User: The target is regulator of G-protein signaling 1 from Percomorphaceae, possibly a single domain of it: FFQFCSAELLLMMSLMAWGESFDRLLECKTGQLVFEDFLKTEYSDENLLFWLACKKYKKIIRVTEMTIAAKQIYTEFVQVGAPRQINIDCVTRDEISKNISQPGPNCFDRAQKLIYGLMENDCYPRFLKSETYQDLLEQAEQQ

The starting design is a 64-residue minibinder: QKKFKKKKKHKKKKKKGKKRKRLIRAILYLIYIEALNAAGSNDDDDDDEEEALEMLKIFLEALR

Structure prediction before any mutation:
């Protein structure tokens, strides 16, 4: 009995947390997938994919794995003409390029912060106004 | 001919609305399962969550 009441509260608390901060949305795997789908309709999912790749990159301990991953991120997202090229300034891009042969754990930190800010200030507010997010809130309230 | 086109358009619109309702319910289910896992549920919940997340990804791609 109380478990059913708790389920409705957990659901609403999770959805409201997405609206409280971009961090809360991105901490949720379901939130990441829903937000990614929204970004695809906005033709800007490369930003989230890059951010997630950088998050995974920072968890790498082995130097050989780190070097392989850094080069993959660079070729996919950073270099000029990359298939999912992110919009960063040339100074930031050049700094990554200089370090890519011996990348450290912080190789992408500046770019990741810039891309996070781009999403937080633009796509995230639009996501909160999206039909999908509003439908989720409405449906959860009716339970 | 007009009647046939109108009927076909109405059926497509109704089917799209049904798919959207299933999408919203699937997302709510996953949010709930993820919240349960954060509350310290067993490994069985982790397997269900991973499978359900994969199905949601496929469903979202199909709707796009």

How does it sit?

Advisor: All structures and outcomes here are computed, not measured. On the binder's first helix, I24, I27, L28 and I31 cover a hydrophobic target patch including L11, V34 and L136. Binder R20 and E34 add polar contacts on either side. The second helix lies along target K29, T30, L33 and D37.

User: Binder L28 packs against target L11, L136, Q139 and A140. With L28I, would predicted binding suffer?

Advisor: Yes, severely. The mutant has no reliable modelled placement. Isoleucine branches nearer the backbone, so it may fit this patch poorly despite being equally hydrophobic.

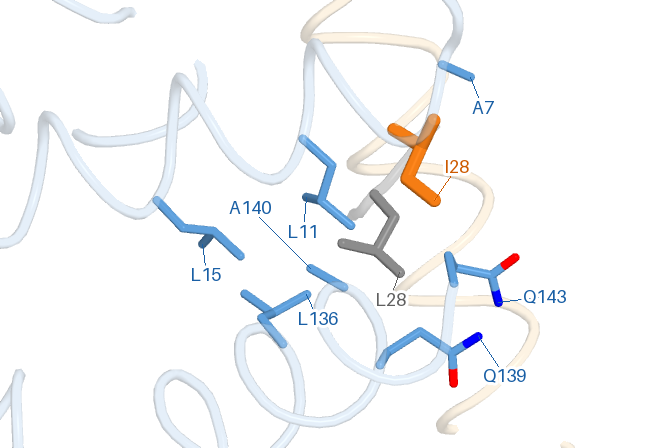
L28I near target L11, L136, Q139 and A140, with the old side chain gray, the new one orange and target residues blue. Here and below, any dashes link polar atoms that lie close in one sampled model; the description keeps to bonds found in a majority of the models.

User: Binder L30 touches target T30. Tell me whether L30A leaves predicted binding better or worse.

Advisor: Better, and this mutant becomes the current lead. A30 keeps the contact and adds a backbone hydrogen bond to target T30, while binder E49 gains a salt bridge with target K29. The helices may settle more favorably.

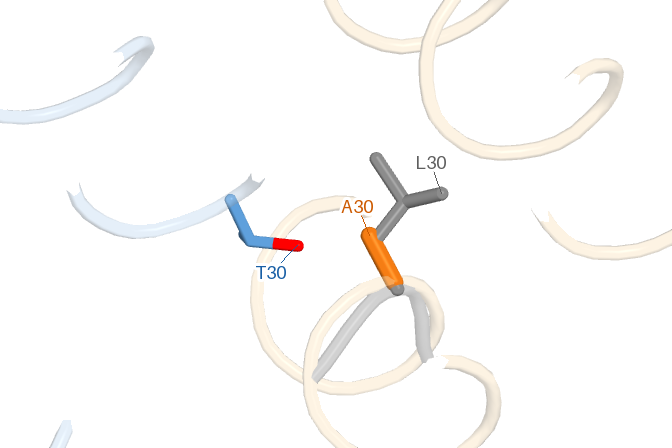
L30A beside target T30.

User: Binder Y32 now touches target A7, L10 and L11, and E49 has that bridge. Does Y32Q with E49F reduce the predicted hold?

Advisor: No, the modelled hold becomes firmer, and both changes join the current lead. Q32 hydrogen-bonds to the backbone of target A7, and F49 rests on target K29, probably using its hydrocarbon stem. Either change could be responsible.

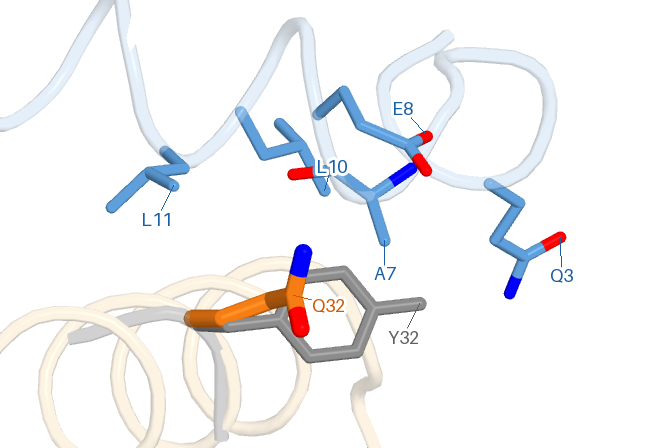
Y32Q near target A7, L10 and L11.

User: Binder L28 lies against target L11, L136 and Q139. Would L28K tighten or loosen the predicted grip?

Advisor: Loosen it, in the model. K28 keeps target L11 and forms a salt bridge with E8 but leaves L136 and Q139. The charge pair apparently cannot repay the lost packing.

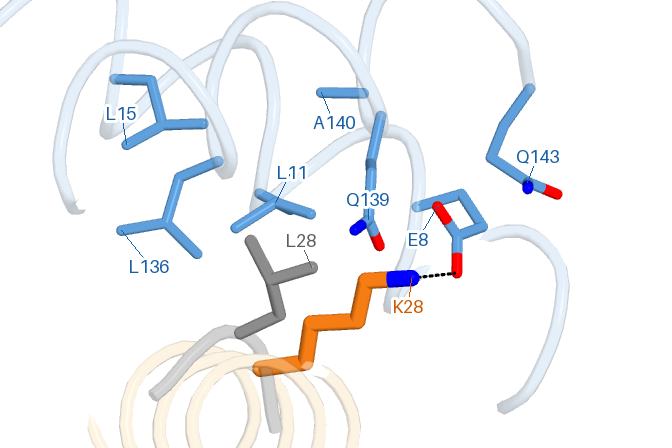
L28K near target E8, L11, L136 and Q139.

User: Binder R20 bonds to target E131's backbone and pairs with D135, while binder K57 touches target L33. Is R20I with K57R neutral?

Advisor: No, it is predicted to be detrimental. I20 rests on target D135 and Q139, and R57 stays on L33. The binder shifts, its K16 taking over the acidic partners and its L28 losing target L136 and Q139. Removing R20's charge is the likelier cause, though this pair cannot prove it.

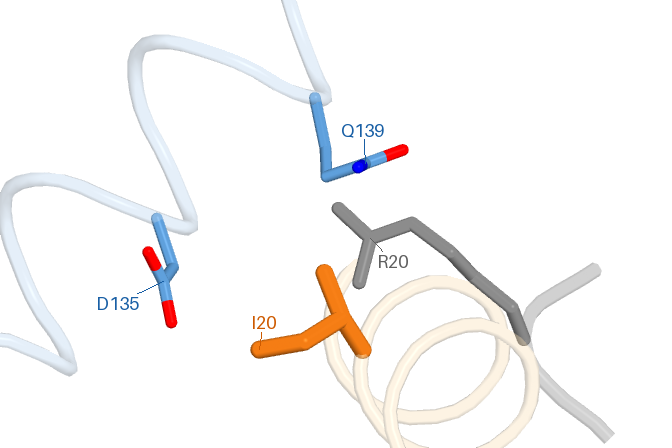
R20I near target D135 and Q139, with the old binder laid onto the new pose.

User: Binder E34 hydrogen-bonds to target T30 and the backbone of K29 and T30. Binder L60 touches target L33 and D37. With E34K and L60A, would binding suffer?

Advisor: Yes, predicted binding suffers greatly, and no dependable pose emerges. Lysine cannot accept glutamate's hydrogen bonds, and alanine offers less packing surface. Both may contribute.

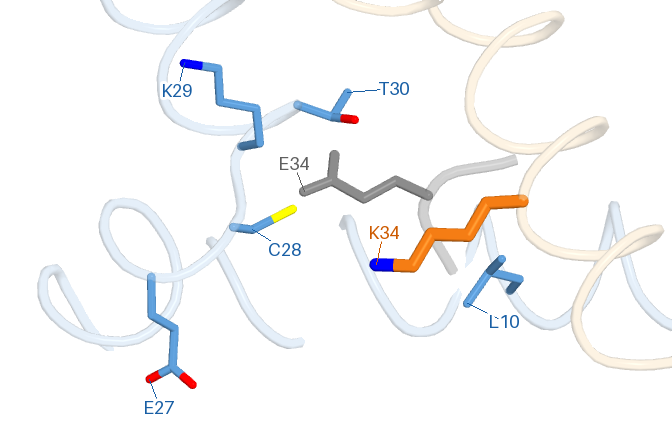
E34K near target C28, K29 and T30.

User: Binder K7 has no lasting target contact. Tell me whether K7R makes binding better or worse.

Advisor: Neither; predicted binding looks about equal. R7 also stays clear of the target, which probably explains it. The current lead stands.

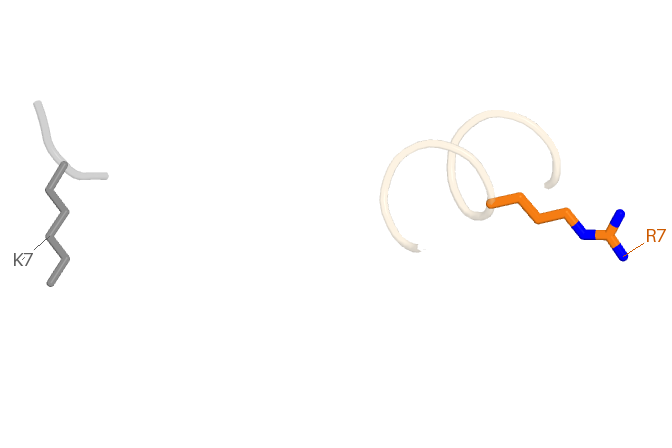
K7R, with the old binder laid onto the new pose and no target residue close enough to draw.

User: Binder I27 sits on target V34 and L136, while binder E61 has no steady partner. Does I27F with E61Q reduce the hold?

Advisor: Yes, the predicted hold is reduced. F27 touches target L33, V34 and D37 but loses L136, and binder I31 loses target L15. Since Q61 stays out of contact, the bulky ring is the likelier cause.

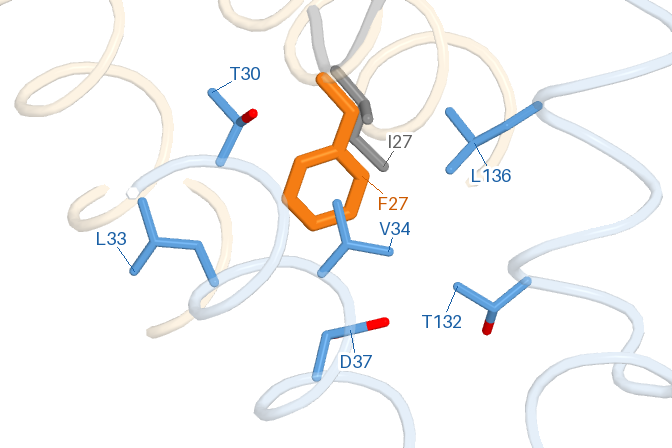
I27F near target L33, V34, D37 and L136.

User: Binder Q32 bonds to target A7's backbone, and E34 to target K29 and T30. Would Q32E with E34L tighten or loosen the grip?

Advisor: The prediction is a far looser grip. The binder shifts, E32 touches target A7 without the hydrogen bond, and L34 only grazes target T30. Both positions lose their hydrogen bonds, so either loss could explain it.

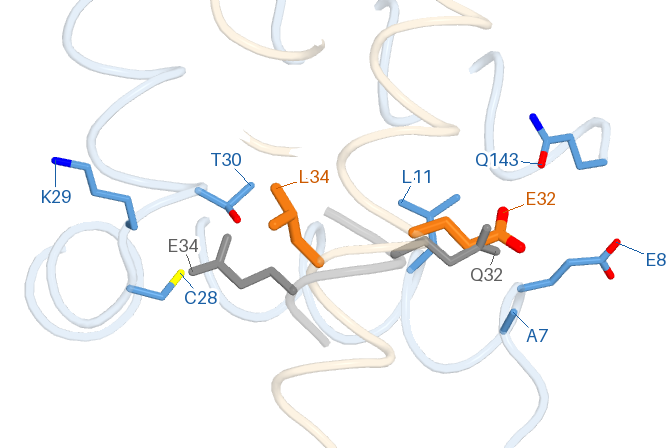
Q32E and E34L near target A7, C28, K29 and T30.

User: Binder A30 touches target T30. Is A30Y neutral for binding?

Advisor: Yes, it is predicted to be neutral, so A30 stays. Y30 touches the same threonine, and gains and losses elsewhere seem to balance. With a ring tolerated here, small size alone cannot explain alanine's advantage over leucine.

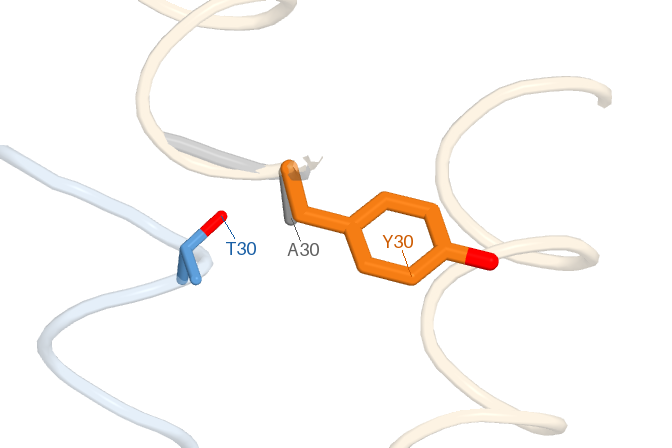
A30Y beside target T30.

User: Binder F49 rests on target K29. Binder R64 pairs with target D37 and touches the like-charged K40. With F49N and R64I, would binding suffer?

Advisor: Yes, the predicted loss is large. N49 finds no steady partner, and I64 keeps target K40 but cannot form the D37 salt bridge. Both ends of the second helix give up a contact, and either could account for the drop.

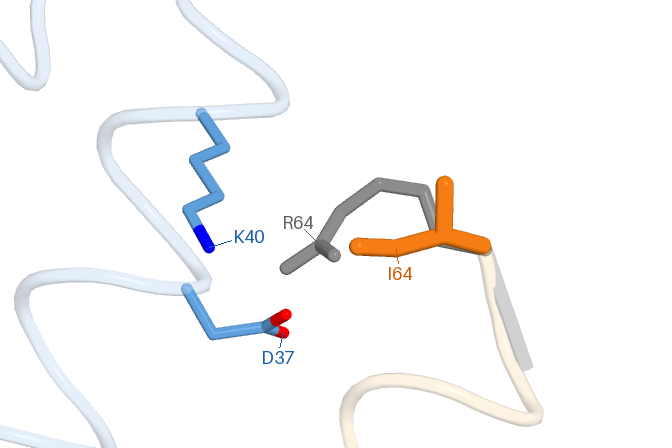
R64I near target D37 and K40.

User: Binder L56 packs against target L33. Tell me whether L56V leaves binding better or worse.

Advisor: Better, by prediction, and this mutant is now the current lead. V56 still touches target L33, binder L53 regains target T30, and binder R64 stops packing on target K40. The shorter side chain may let the helix seat more comfortably.

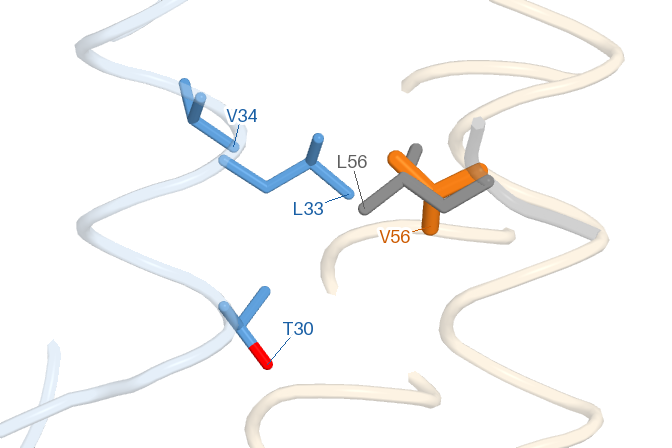
L56V near target T30, L33 and V34.

User: In this lead, binder L28 still touches target L11, L136 and Q139. Does L28K reduce the hold here?

Advisor: Yes, the computed hold is reduced. K28 keeps only target L11, with no salt bridge this time. Lysine again seems a poor substitute for leucine's packing.

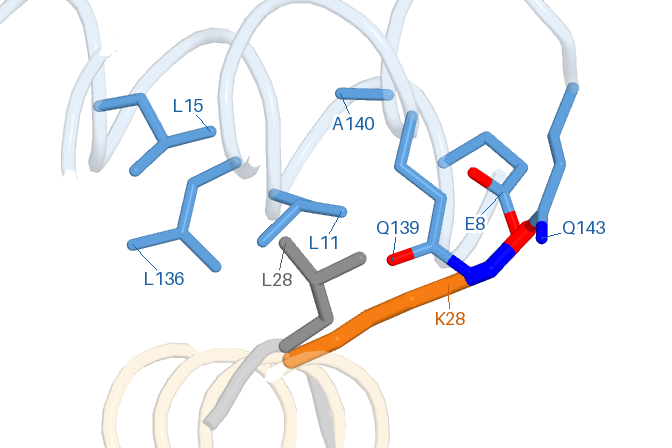
L28K near target L11, L136 and Q139.

User: Binder K16 has no steady contact, and G40, in a loop, just brushes target Q3. Would K16R with G40N tighten or loosen the grip?

Advisor: Neither, the predictions suggest, so the current lead stays. R16 and N40 make no lasting contact and probably lie too far out to matter.

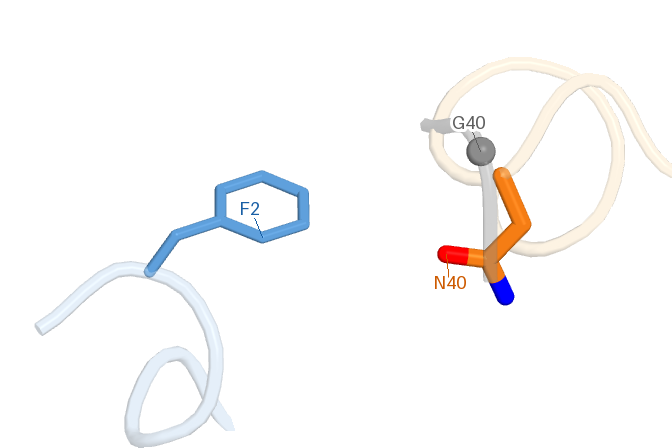
G40N near target F2.

User: Binder I31 packs against target L11, L15, W18 and T30, and L28 against target L11, L136 and Q139. Is L28K with I31L neutral?

Advisor: Yes, predicted binding is about level, and neither change is kept. The binder shifts: K28 touches target A7 and L11 and pairs with E8, while L31 meets target L10, L11, S14 and T30. Since L28K alone sets this lead back, I31L appears to compensate, perhaps by allowing a pose that suits lysine.

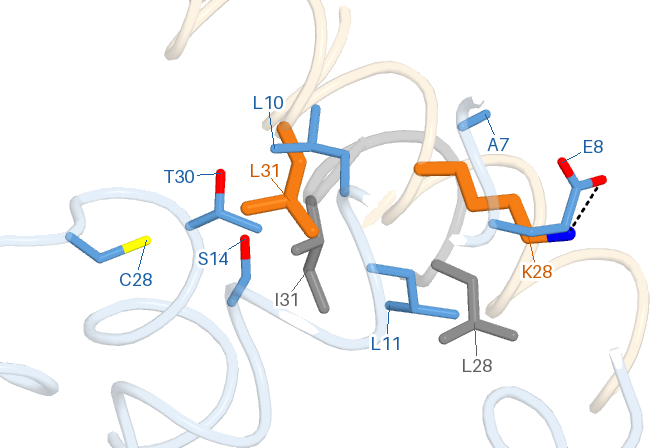
I31L and L28K near target A7, E8, L10, L11, S14 and T30.

User: Binder I24 lies on target D135, L136 and Q139, and I31 on target L11, L15, W18 and T30. With I24R and I31F, would binding suffer?

Advisor: Yes, it is expected to suffer. R24 turns to target L11 and Q143 and pairs with E8, while F31 adds target L10, S14 and C28. The binder shifts, its I27 losing target V34 and its L28 losing target L136. Either larger side chain may displace that packing.

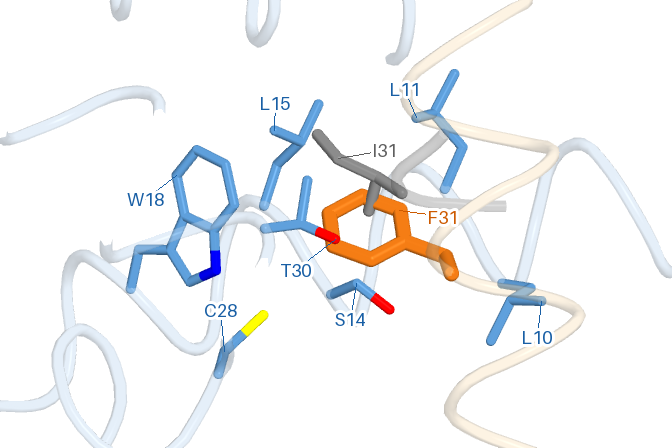
I31F near target L10, L11, S14, L15, W18, C28 and T30.

User: Binder K57 touches target L33. Tell me whether K57R alone makes binding better or worse.

Advisor: Neither; modelled binding looks about equal, and K57 stays. R57 touches the same leucine, probably through a similar hydrocarbon stem. This points further to R20I as the costly change in the earlier pair.

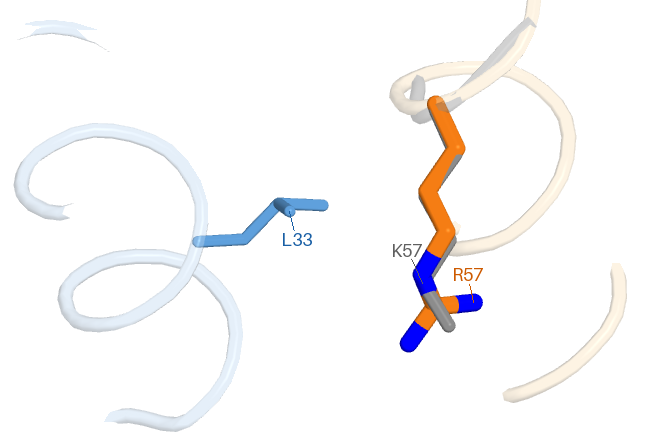
K57R beside target L33.

User: Which design comes out best?

Advisor: The current lead, carrying L30A, Y32Q, E49F and L56V, is predicted to bind far better than the start, with a confidently modelled interface: QKKFKKKKKHKKKKKKGKKRKRLIRAILYAIQIEALNAAGSNDDDDDDFEEALEMVKIFLEALR

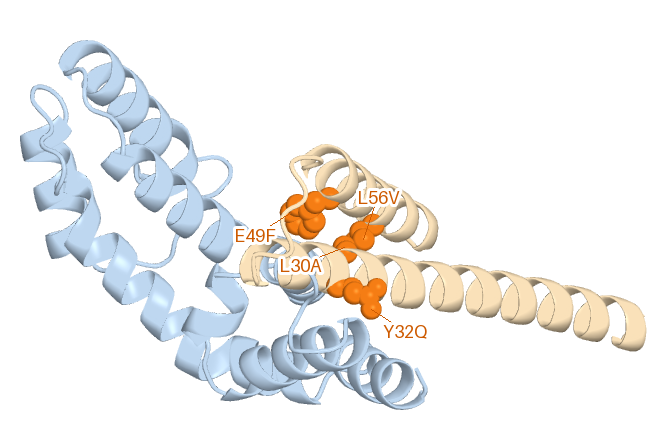
The final complex, with the target pale blue, the binder pale orange and side chains that differ from the start as orange spheres.

User: What does this target want from a binder?

Advisor: The predictions favor aliphatic side chains at binder positions 24, 27, 28 and 31, covering target L11, L15, W18, V34 and L136. Shape matters, with leucine favored at 28. Around them, they favor hydrogen-bonding partners, Q32 for target A7 and E34 for target K29 and T30, and positive charges, R20 for target E131 and D135 and R64 for target D37. On the second helix, they favor F49 on target K29, with V56 and L60 on target L33. Binder position 30 takes alanine or tyrosine, and 7, 16, 40 and 57 tolerate the changes tried.

The predictions disfavor isoleucine or a lone lysine substitution at 28 and, judging from paired changes, added bulk at 24, 27 or 31 and the removal of R20, E34 or R64. A new salt bridge to target E8 does not appear to improve on the hydrophobic packing it replaces.